# Reshaping a nanobody against an SprT-like domain-containing protein

The starting design is a 116-residue nanobody set against an SprT-like domain-containing protein, with all three CDR loops in contact. Every structure here, and every gain, loss or tie, is a computational estimate rather than a measurement.

Target: MNSPVETPYGAKVAFIRSRTAWATLFGEKPAEGVYGLCDWSGDTVCVGVFRGGLQTLCHECVHAALFILDGAGVDVTESNGEPLAYLTDFLFGKGRHALWATRACRPA

Starting binder: QVQLVESGGGLVQPRGSLRLSCAASGFNIANGRVSWYRQAPGKEREMVSTIYAADGVTNYSDSVKGRFTISRDNAKNTVYLHMNSLKPEDTAVYYCNARYRNLNPWGQGTQVTVSS

A model of the two together, with the target as the first chain:
Amino acid sequence: MNSPVETPYGAKVAFIRSRTAWATLFGEKPAEGVYGLCDWSGDTVCVGVFRGGLQTLCHECVHAALFILDGAGVDVTESNGEPLAYLTDFLFGKGRHALWATRACRPA
Amino acid sequence: QVQLVESGGGLVQPRGSLRLSCAASGFNIANGRVSWYRQAPGKEREMVSTIYAADGVTNYSDSVKGRFTISRDNAKNTVYLHMNSLKPEDTAVYYCNARYRNLNPWGQGTQVTVSS
Repeated sequence: MNSPVETPYGAKVAFIRSRTAWATLFGEKPAEGVYGLCDWSGDTVCVGVFRGGLQTLCHECVHAALFILDGAGVDVTESNGEPLAYLTDFLFGKGRHALWATRACRPA
Repeated sequence: QVQLVESGGGLVQPRGSLRLSCAASGFNIANGRVSWYRQAPGKEREMVSTIYAADGVTNYSDSVKGRFTISRDNAKNTVYLHMNSLKPEDTAVYYCNARYRNLNPWGQGTQVTVSS
């Protein structure tokens, strides 16, 4: 499991690719058909990407950003949604690096 | 103030059905993980079912799989446990638990009694 990523809102985000690692934190293993999950573990939002690659990562990063902004009292409808957009973009970049860069992926 | 309130328990015949409700206040229930637990007399509290935050992925203990269904109504800020094909072994106090950020509230419990 990679070290949690700090956010400007005080919350941290951890990216998890293993259903077994998820079960260690949350006490239950996601079913085989579950592509991803987003849930709180203390002050850290855990983003699980078990199947579906970058599309799943994107999906769960939106949920993580919403959780973090809700916890910080930020109204996501104000400022034309810019806090949500920037935080989602930030988390996606960090998650892509955390989950794919460590596998020594080769460009096609 | 964060609070969970269970309701819907009662006395029911074997093979009967009940719906338990867990109404939340003080936080958005869709942003937390909500679980039903139960505790029979003389036994340890055990997990029955969980509905995960956001996407609403569900999980069930083997003892209730296929008979119980957990669901969430975001508009009512409420999680339900639909219990079908009830057995005497399902007799217990049922508790609702949520995990939301650093909060881990429990309800007071609702008694379910299945008797012939």

Numbering is sequential along each chain, without an antibody scheme. The binder's CDR1 reaches the target's helical Phe26, Phe67 and Asp70 and its strand residue Asp39. CDR2 stretches from the target's Glu28 across Leu37 to His63, while CDR3 meets Trp40, Gly42, Asp70 and Gly71. This design is the first running best.

## 1. Arg101Leu

The binder's Arg101, in CDR3, rests against the target's Trp40 and Gly71 and hydrogen-bonds to the Gly71 backbone. Should Arg101Leu be considered a downgrade?

Prediction: Yes, a downgrade. The candidate finds no reliable docking position. Leucine is shorter and has no side-chain hydrogen-bond donor, so the site may need arginine's reach and polar tip.

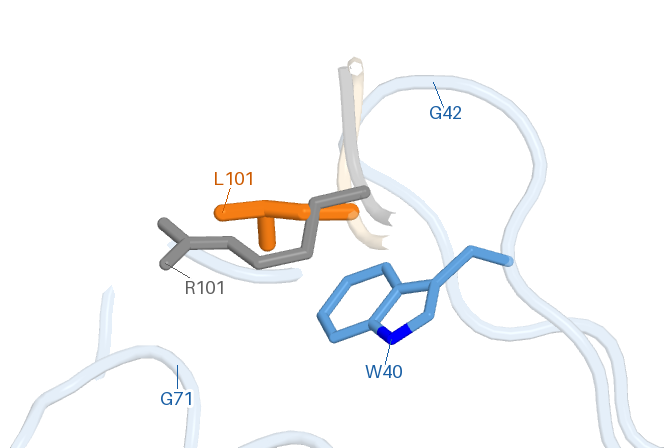
Arg101Leu near the target's Trp40, Gly42 and Gly71, with the old side chain gray, the new one orange and target residues blue. Only one of the repeated predictions is pictured each time, with dashes for its possible hydrogen bonds; some don't hold up in repeat predictions, and the text doesn't count them.

## 2. Arg33His, Tyr52His and Arg101Leu

The binder's Arg33, in CDR1, touches the target's Phe26 and forms a salt bridge with Asp39. Its Tyr52, in CDR2, hydrogen-bonds to Glu28 and leans on Leu37. Would histidines at both, with Arg101Leu, raise or lower binding?

Prediction: Lower it greatly, most likely. The placement is again uncertain. The drop exceeds that for Arg101Leu alone, suggesting that at least one histidine, short and mostly uncharged, adds a cost.

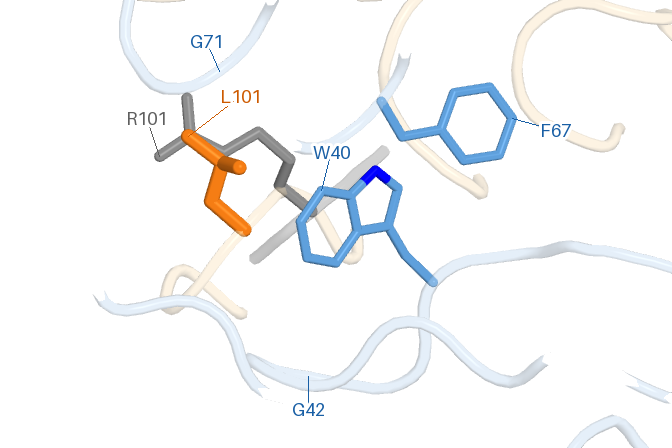
Arg101Leu with the target's Trp40, Gly42, Phe67 and Gly71.

## 3. Val57Pro

The binder's Val57, in CDR2, lies against the target's Val34 and Leu37. Is Val57Pro worth making?

Prediction: Not for binding; no change is expected. Proline keeps both contacts, probably because it is similarly compact and nonpolar. Valine stays.

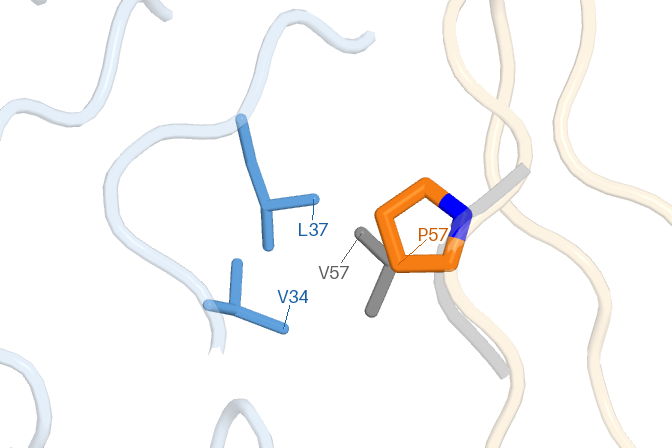
Val57Pro beside the target's Val34 and Leu37.

## 4. Arg33Phe, Val57Gln and Tyr100Asn

In the binder, Arg33 pairs with the target's Asp39, Val57 covers Val34 and Leu37, and CDR3's Tyr100 hydrogen-bonds to Asp70. Is this triple replacement a downgrade?

Prediction: Yes, a large one, with no dependable pose. Phenylalanine cannot form the salt bridge, and glutamine brings a polar group to a greasy patch, but the blame cannot be divided.

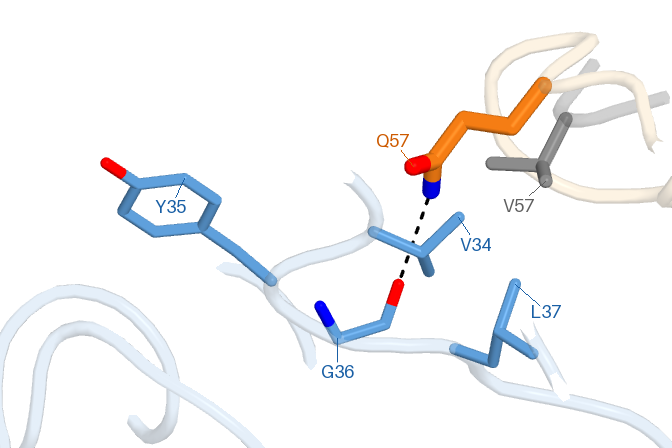
Val57Gln with the target's Val34, Tyr35, Gly36 and Leu37.

## 5. Arg33Pro and Arg101Thr

These two binder arginines reach the target's Phe26 and Asp39, and Trp40 and Gly71, respectively. Which way would replacing both move binding?

Prediction: Sharply down, most likely. No convincing complex emerges. Two long cations are gone from an acidic surface, and proline may also distort CDR1.

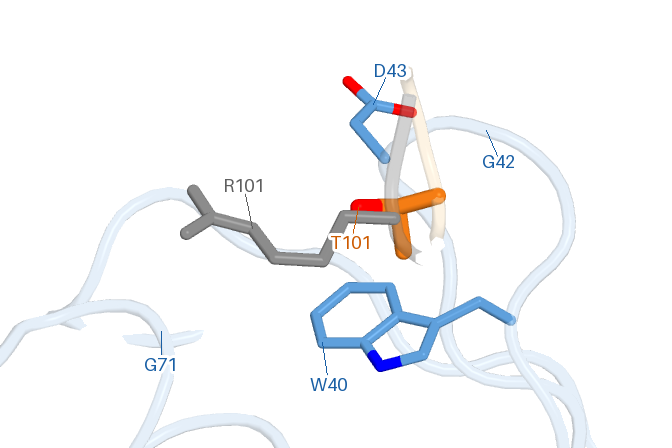
Arg101Thr, laid onto the earlier design's pose, near the target's Trp40, Gly42, Asp43 and Gly71.

## 6. Ala53Arg

The binder's Ala53, in CDR2, touches the target's Phe67. Is Ala53Arg worthwhile?

Prediction: Not for binding, which should stay about level. The arginine forms a salt bridge with the target's Glu60 and hydrogen-bonds to His63. Meanwhile, the binder loses its Arg33 bridge to Asp39 and its Asn31 hydrogen bond to Asp70, so gains and losses may cancel. Alanine stays.

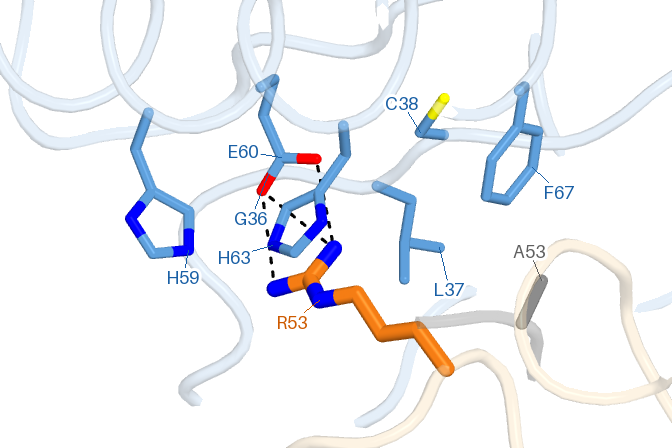
Ala53Arg among the target's Leu37, His59, Glu60, His63 and Phe67.

## 7. Ala54Leu and Asn102Phe

The binder's Ala54, in CDR2, sits against the target's His63 and Phe67, and its Asn102, in CDR3, against Gly42. Should these larger side chains count as a downgrade?

Prediction: No, essentially a lateral move. Leu54 meets the same partners, and Phe102 adds the target's Asp43. The binder's Asp55 loses hydrogen bonds to His59 and His63, perhaps offsetting the added packing. Neither replacement is kept.

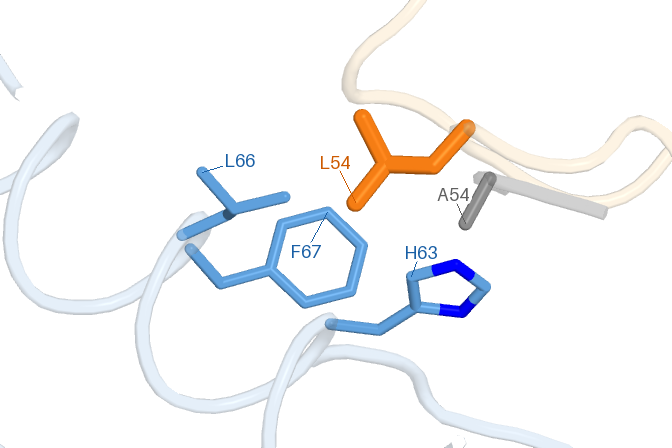
Ala54Leu facing the target's His63, Leu66 and Phe67.

## 8. Asn31Met, Ala54Met and Tyr100Leu

The binder's Asn31, in CDR1, touches the target's Phe67 and, like Tyr100, hydrogen-bonds to Asp70. Ala54 meets His63 and Phe67. Would these three replacements raise or lower binding?

Prediction: Raise it greatly, most likely, and all three enter the running best. Met31 lies along the target's Leu66, Phe67 and Asp70, and Met54 along His63, Leu66 and Phe67, while Leu100 only grazes Trp40 and Gly42. The binder's Arg99 takes over the Phe26 contact and Asp39 salt bridge from Arg33. Flexible nonpolar chains plausibly suit this helix face, though no replacement can be credited alone.

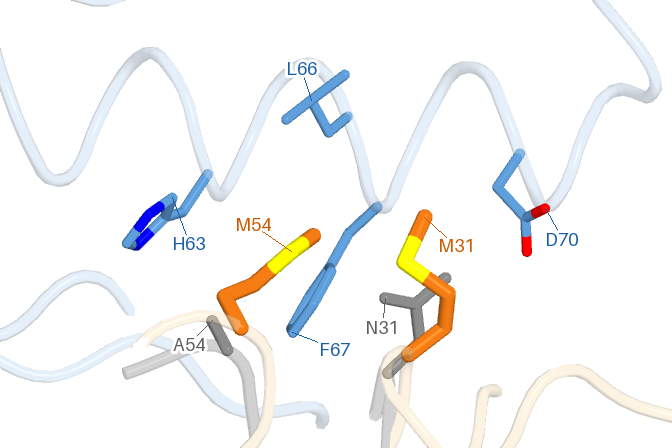
Asn31Met and Ala54Met along the target's His63, Leu66, Phe67 and Asp70.

## 9. Tyr52Lys and Arg101His

In the running best, Tyr52 hydrogen-bonds to the target's Glu28 and covers Leu37 and Asp39, while Arg101 contacts Ala11, Trp40 and Asp43. Is this pair worth trying?

Prediction: Probably not; binding is expected to fall steeply, and the docking becomes uncertain. Lysine lacks tyrosine's flat ring and histidine lacks arginine's length, so either could be responsible.

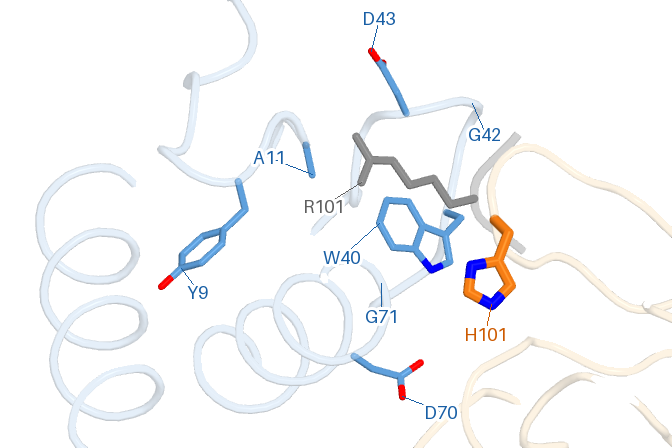
Arg101His, overlaid on the earlier design's pose, near the target's Ala11, Trp40 and Asp43.

## 10. Tyr52Gly

This replacement removes the binder side chain that spans the target's Glu28, Leu37 and Asp39. Is it a downgrade?

Prediction: Yes. Gly52 makes no lasting contact, and the binder's Met31 slips off Leu66, although Arg33 regains its bridge to Asp39. Tyrosine's combination of packing and hydrogen bonding appears to matter.

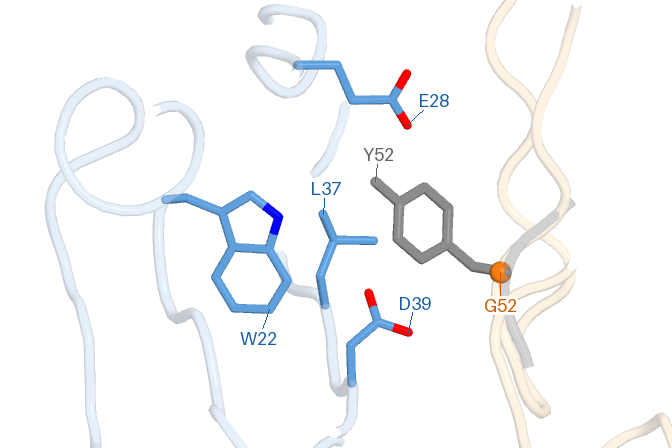
Tyr52Gly with the target's Trp22, Glu28, Leu37 and Asp39.

## 11. Arg33Leu and Asp55Leu

The binder's Arg33 rests on the target's Asp39. Its Asp55, in CDR2, touches His63 and sits near the like-charged Glu60. Would two leucines strengthen or weaken binding?

Prediction: Weaken it greatly, most likely, leaving no trustworthy pose. Any relief of repulsion may be outweighed by placing purely nonpolar groups beside two target carboxylates.

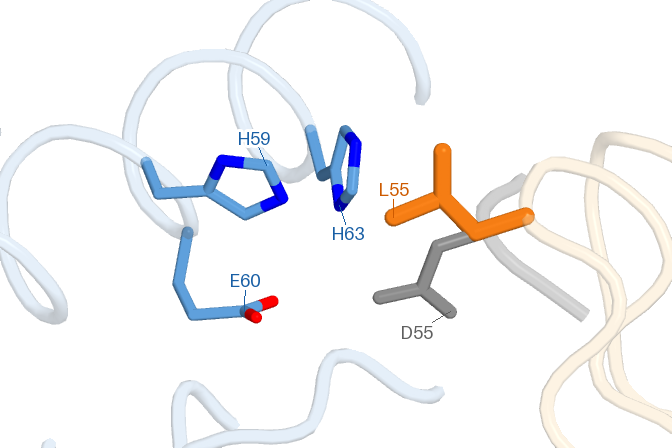
Asp55Leu, laid onto the earlier design's pose, near the target's His59, Glu60 and His63.

## 12. Tyr52Phe, Val57Leu and Leu100Phe

The binder's Tyr52 spans the target's Glu28, Leu37 and Asp39, Val57 covers Val34 and Leu37, and Leu100 brushes Trp40 and Gly42. Are these conservative replacements worth making?

Prediction: Probably not; a large loss is expected. Phe52 only skims Asp39, Leu57 keeps just Val34, and Phe100 scarcely reaches Trp40 and Asp70. The binder's Thr50 also lets go of Glu28. Losing the tyrosine hydroxyl may loosen CDR2, but that change is not isolated.

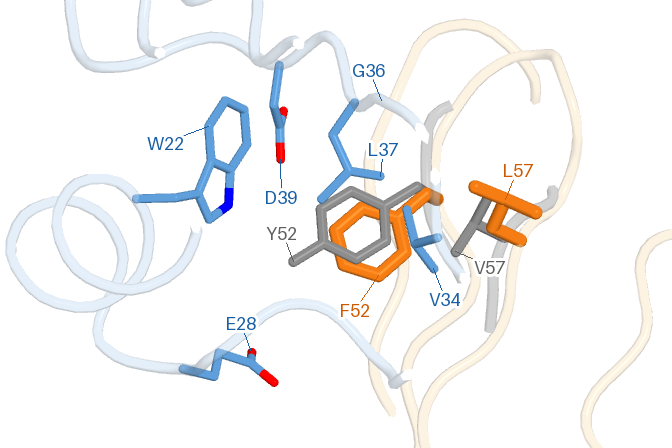
Tyr52Phe and Val57Leu among the target's Glu28, Val34, Leu37 and Asp39.

## 13. Arg101Val

The binder's Arg101 extends across the target's Ala11, Trp40 and Asp43. Should valine here be considered a downgrade?

Prediction: Yes, a severe one. Val101 retains only Trp40. As with leucine, a shorter, uncharged side chain seems unable to span the site.

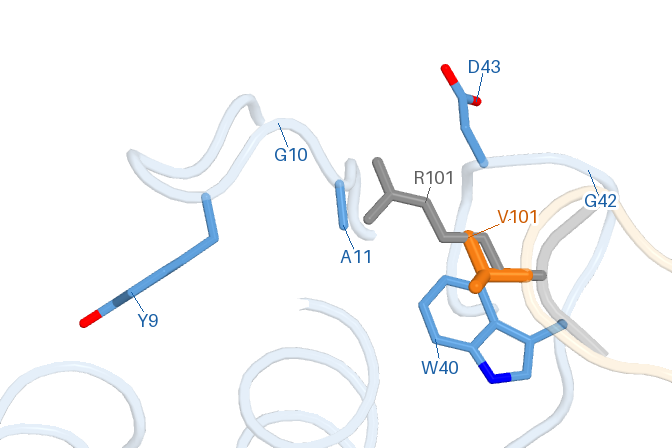
Arg101Val near the target's Ala11, Trp40, Gly42 and Asp43.

## 14. Met31Phe, Met54Ala and Val57Ile

The binder's methionines share the target's Leu66 and Phe67, while Val57 covers Val34 and Leu37. Would this candidate bind more or less strongly?

Prediction: Less strongly, most likely. Phe31 and Ile57 keep their predecessors' partners, but Ala54 falls short of Leu66. Thinner coverage of the helix could contribute, as could a poorer fit of either enlarged side chain.

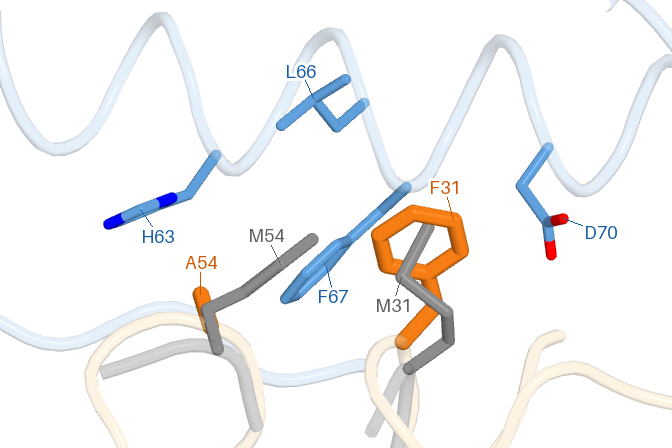
Met31Phe and Met54Ala against the target's His63, Leu66, Phe67 and Asp70.

## 15. Met54Gly and Leu100Tyr

The binder's Met54 covers the target's His63, Leu66 and Phe67, and Leu100 lightly touches Trp40 and Gly42. Is this pair worthwhile?

Prediction: Probably not; binding is expected to fall. Tyr100 recovers its hydrogen bond to Asp70, but Gly54 hardly meets the helix. The binder's Arg99 gives up Phe26, Asp39 and Trp40 as Arg33 resumes the salt bridge. The restored polar contacts apparently cannot repay the lost packing.

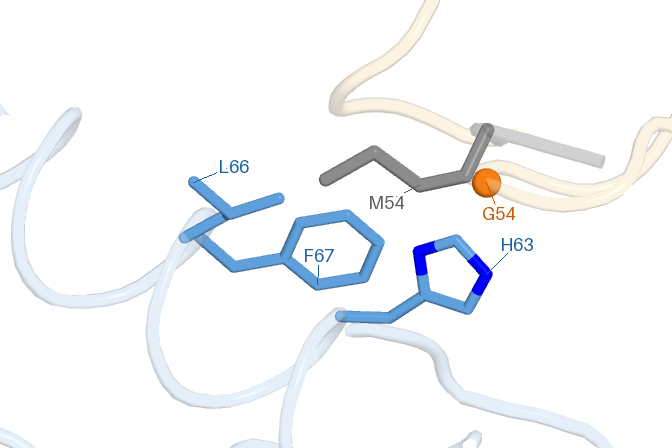
Met54Gly opposite the target's His63, Leu66 and Phe67.

## 16. Arg99Asn

The binder's Arg99, in CDR3, contacts the target's Phe26 and Trp40 and forms a salt bridge with Asp39. Is Arg99Asn a downgrade?

Prediction: No, an upgrade, and it joins the running best. Asn99 hydrogen-bonds to Asp39 and the Trp40 backbone, while the binder's Arg33 regains its bridge to Asp39. The small amide probably complements Arg33 where a second arginine competes with it.

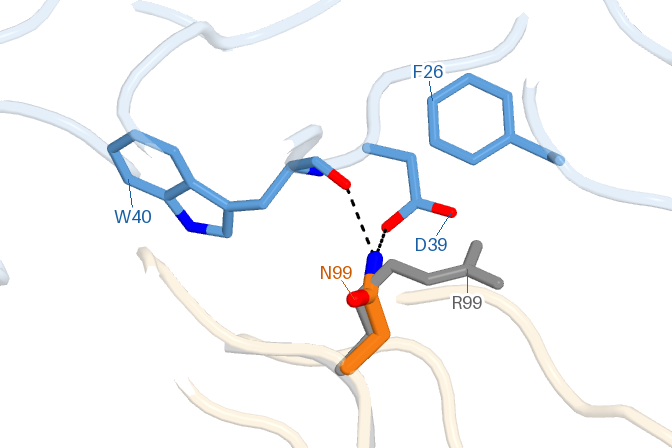
Arg99Asn beside the target's Phe26, Asp39 and Trp40.

## 17. Thr50Arg and Asp55Tyr

The binder's Thr50, in CDR2, hydrogen-bonds to the target's Glu28. Its Asp55 hydrogen-bonds to His59 and touches His63, close to the negative Glu60. Would these replacements raise or lower binding?

Prediction: Raise it, most likely, and both are kept. Arg50 lies against the target's Phe26 and Glu28 and hydrogen-bonds to the Phe26 backbone. Tyr55 fits against Leu37, Glu60 and His63, hydrogen-bonding to Glu60 and the Cys38 backbone. Unlike leucine, it can satisfy these polar partners while removing the repulsion. The binder's Met54 loses Leu66, and the credit for the gain belongs to the pair.

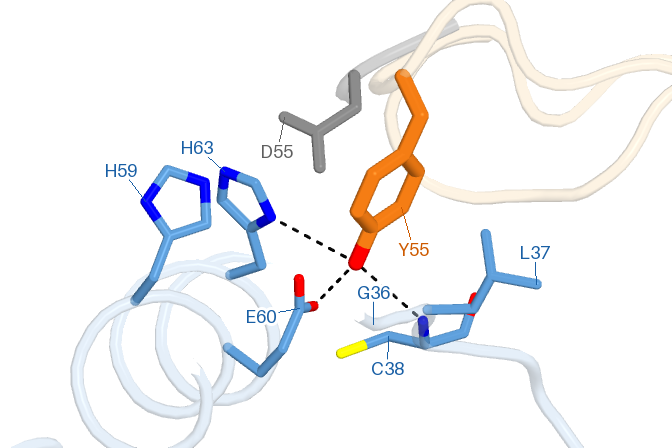
Asp55Tyr among the target's Leu37, Cys38, Glu60 and His63.

## What this target wants

The best design overall carries Asn31Met, Thr50Arg, Ala54Met, Asp55Tyr, Arg99Asn and Tyr100Leu. It is predicted to bind far better than the start, with a confidently modelled interface.

Final binder: QVQLVESGGGLVQPRGSLRLSCAASGFNIAMGRVSWYRQAPGKEREMVSRIYAMYGVTNYSDSVKGRFTISRDNAKNTVYLHMNSLKPEDTAVYYCNANLRNLNPWGQGTQVTVSS

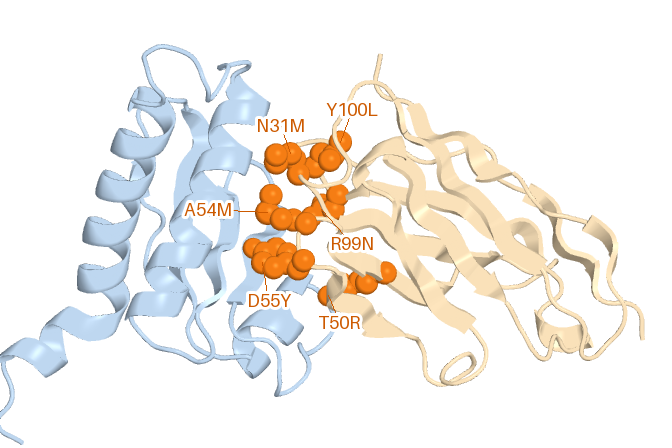
The final complex, with the target pale blue, the binder pale orange and side chains that differ from the start as orange spheres.

On the target's helix around Phe67, the predictions favor flexible nonpolar side chains, with methionine at binder positions 31 and 54. The target's Val34 and Leu37 suit a compact nonpolar residue at 57.

Around the target's Asp39 and Trp40, they favor Arg33 for the salt bridge, Asn99 for short hydrogen bonds and Arg101 for reach. In CDR2, they favor side chains that both pack and hydrogen-bond: Arg50 by the target's Phe26 and Glu28, Tyr52 by Trp22 and Asp39 in the final model, and Tyr55 by Glu60.

They argue against shortening Arg101, removing Tyr52's side chain or placing two arginines at Asp39. With less certainty, since these changes come in groups, they also discourage replacing Arg33, shrinking Met54 and keeping a negative charge beside the target's Glu60.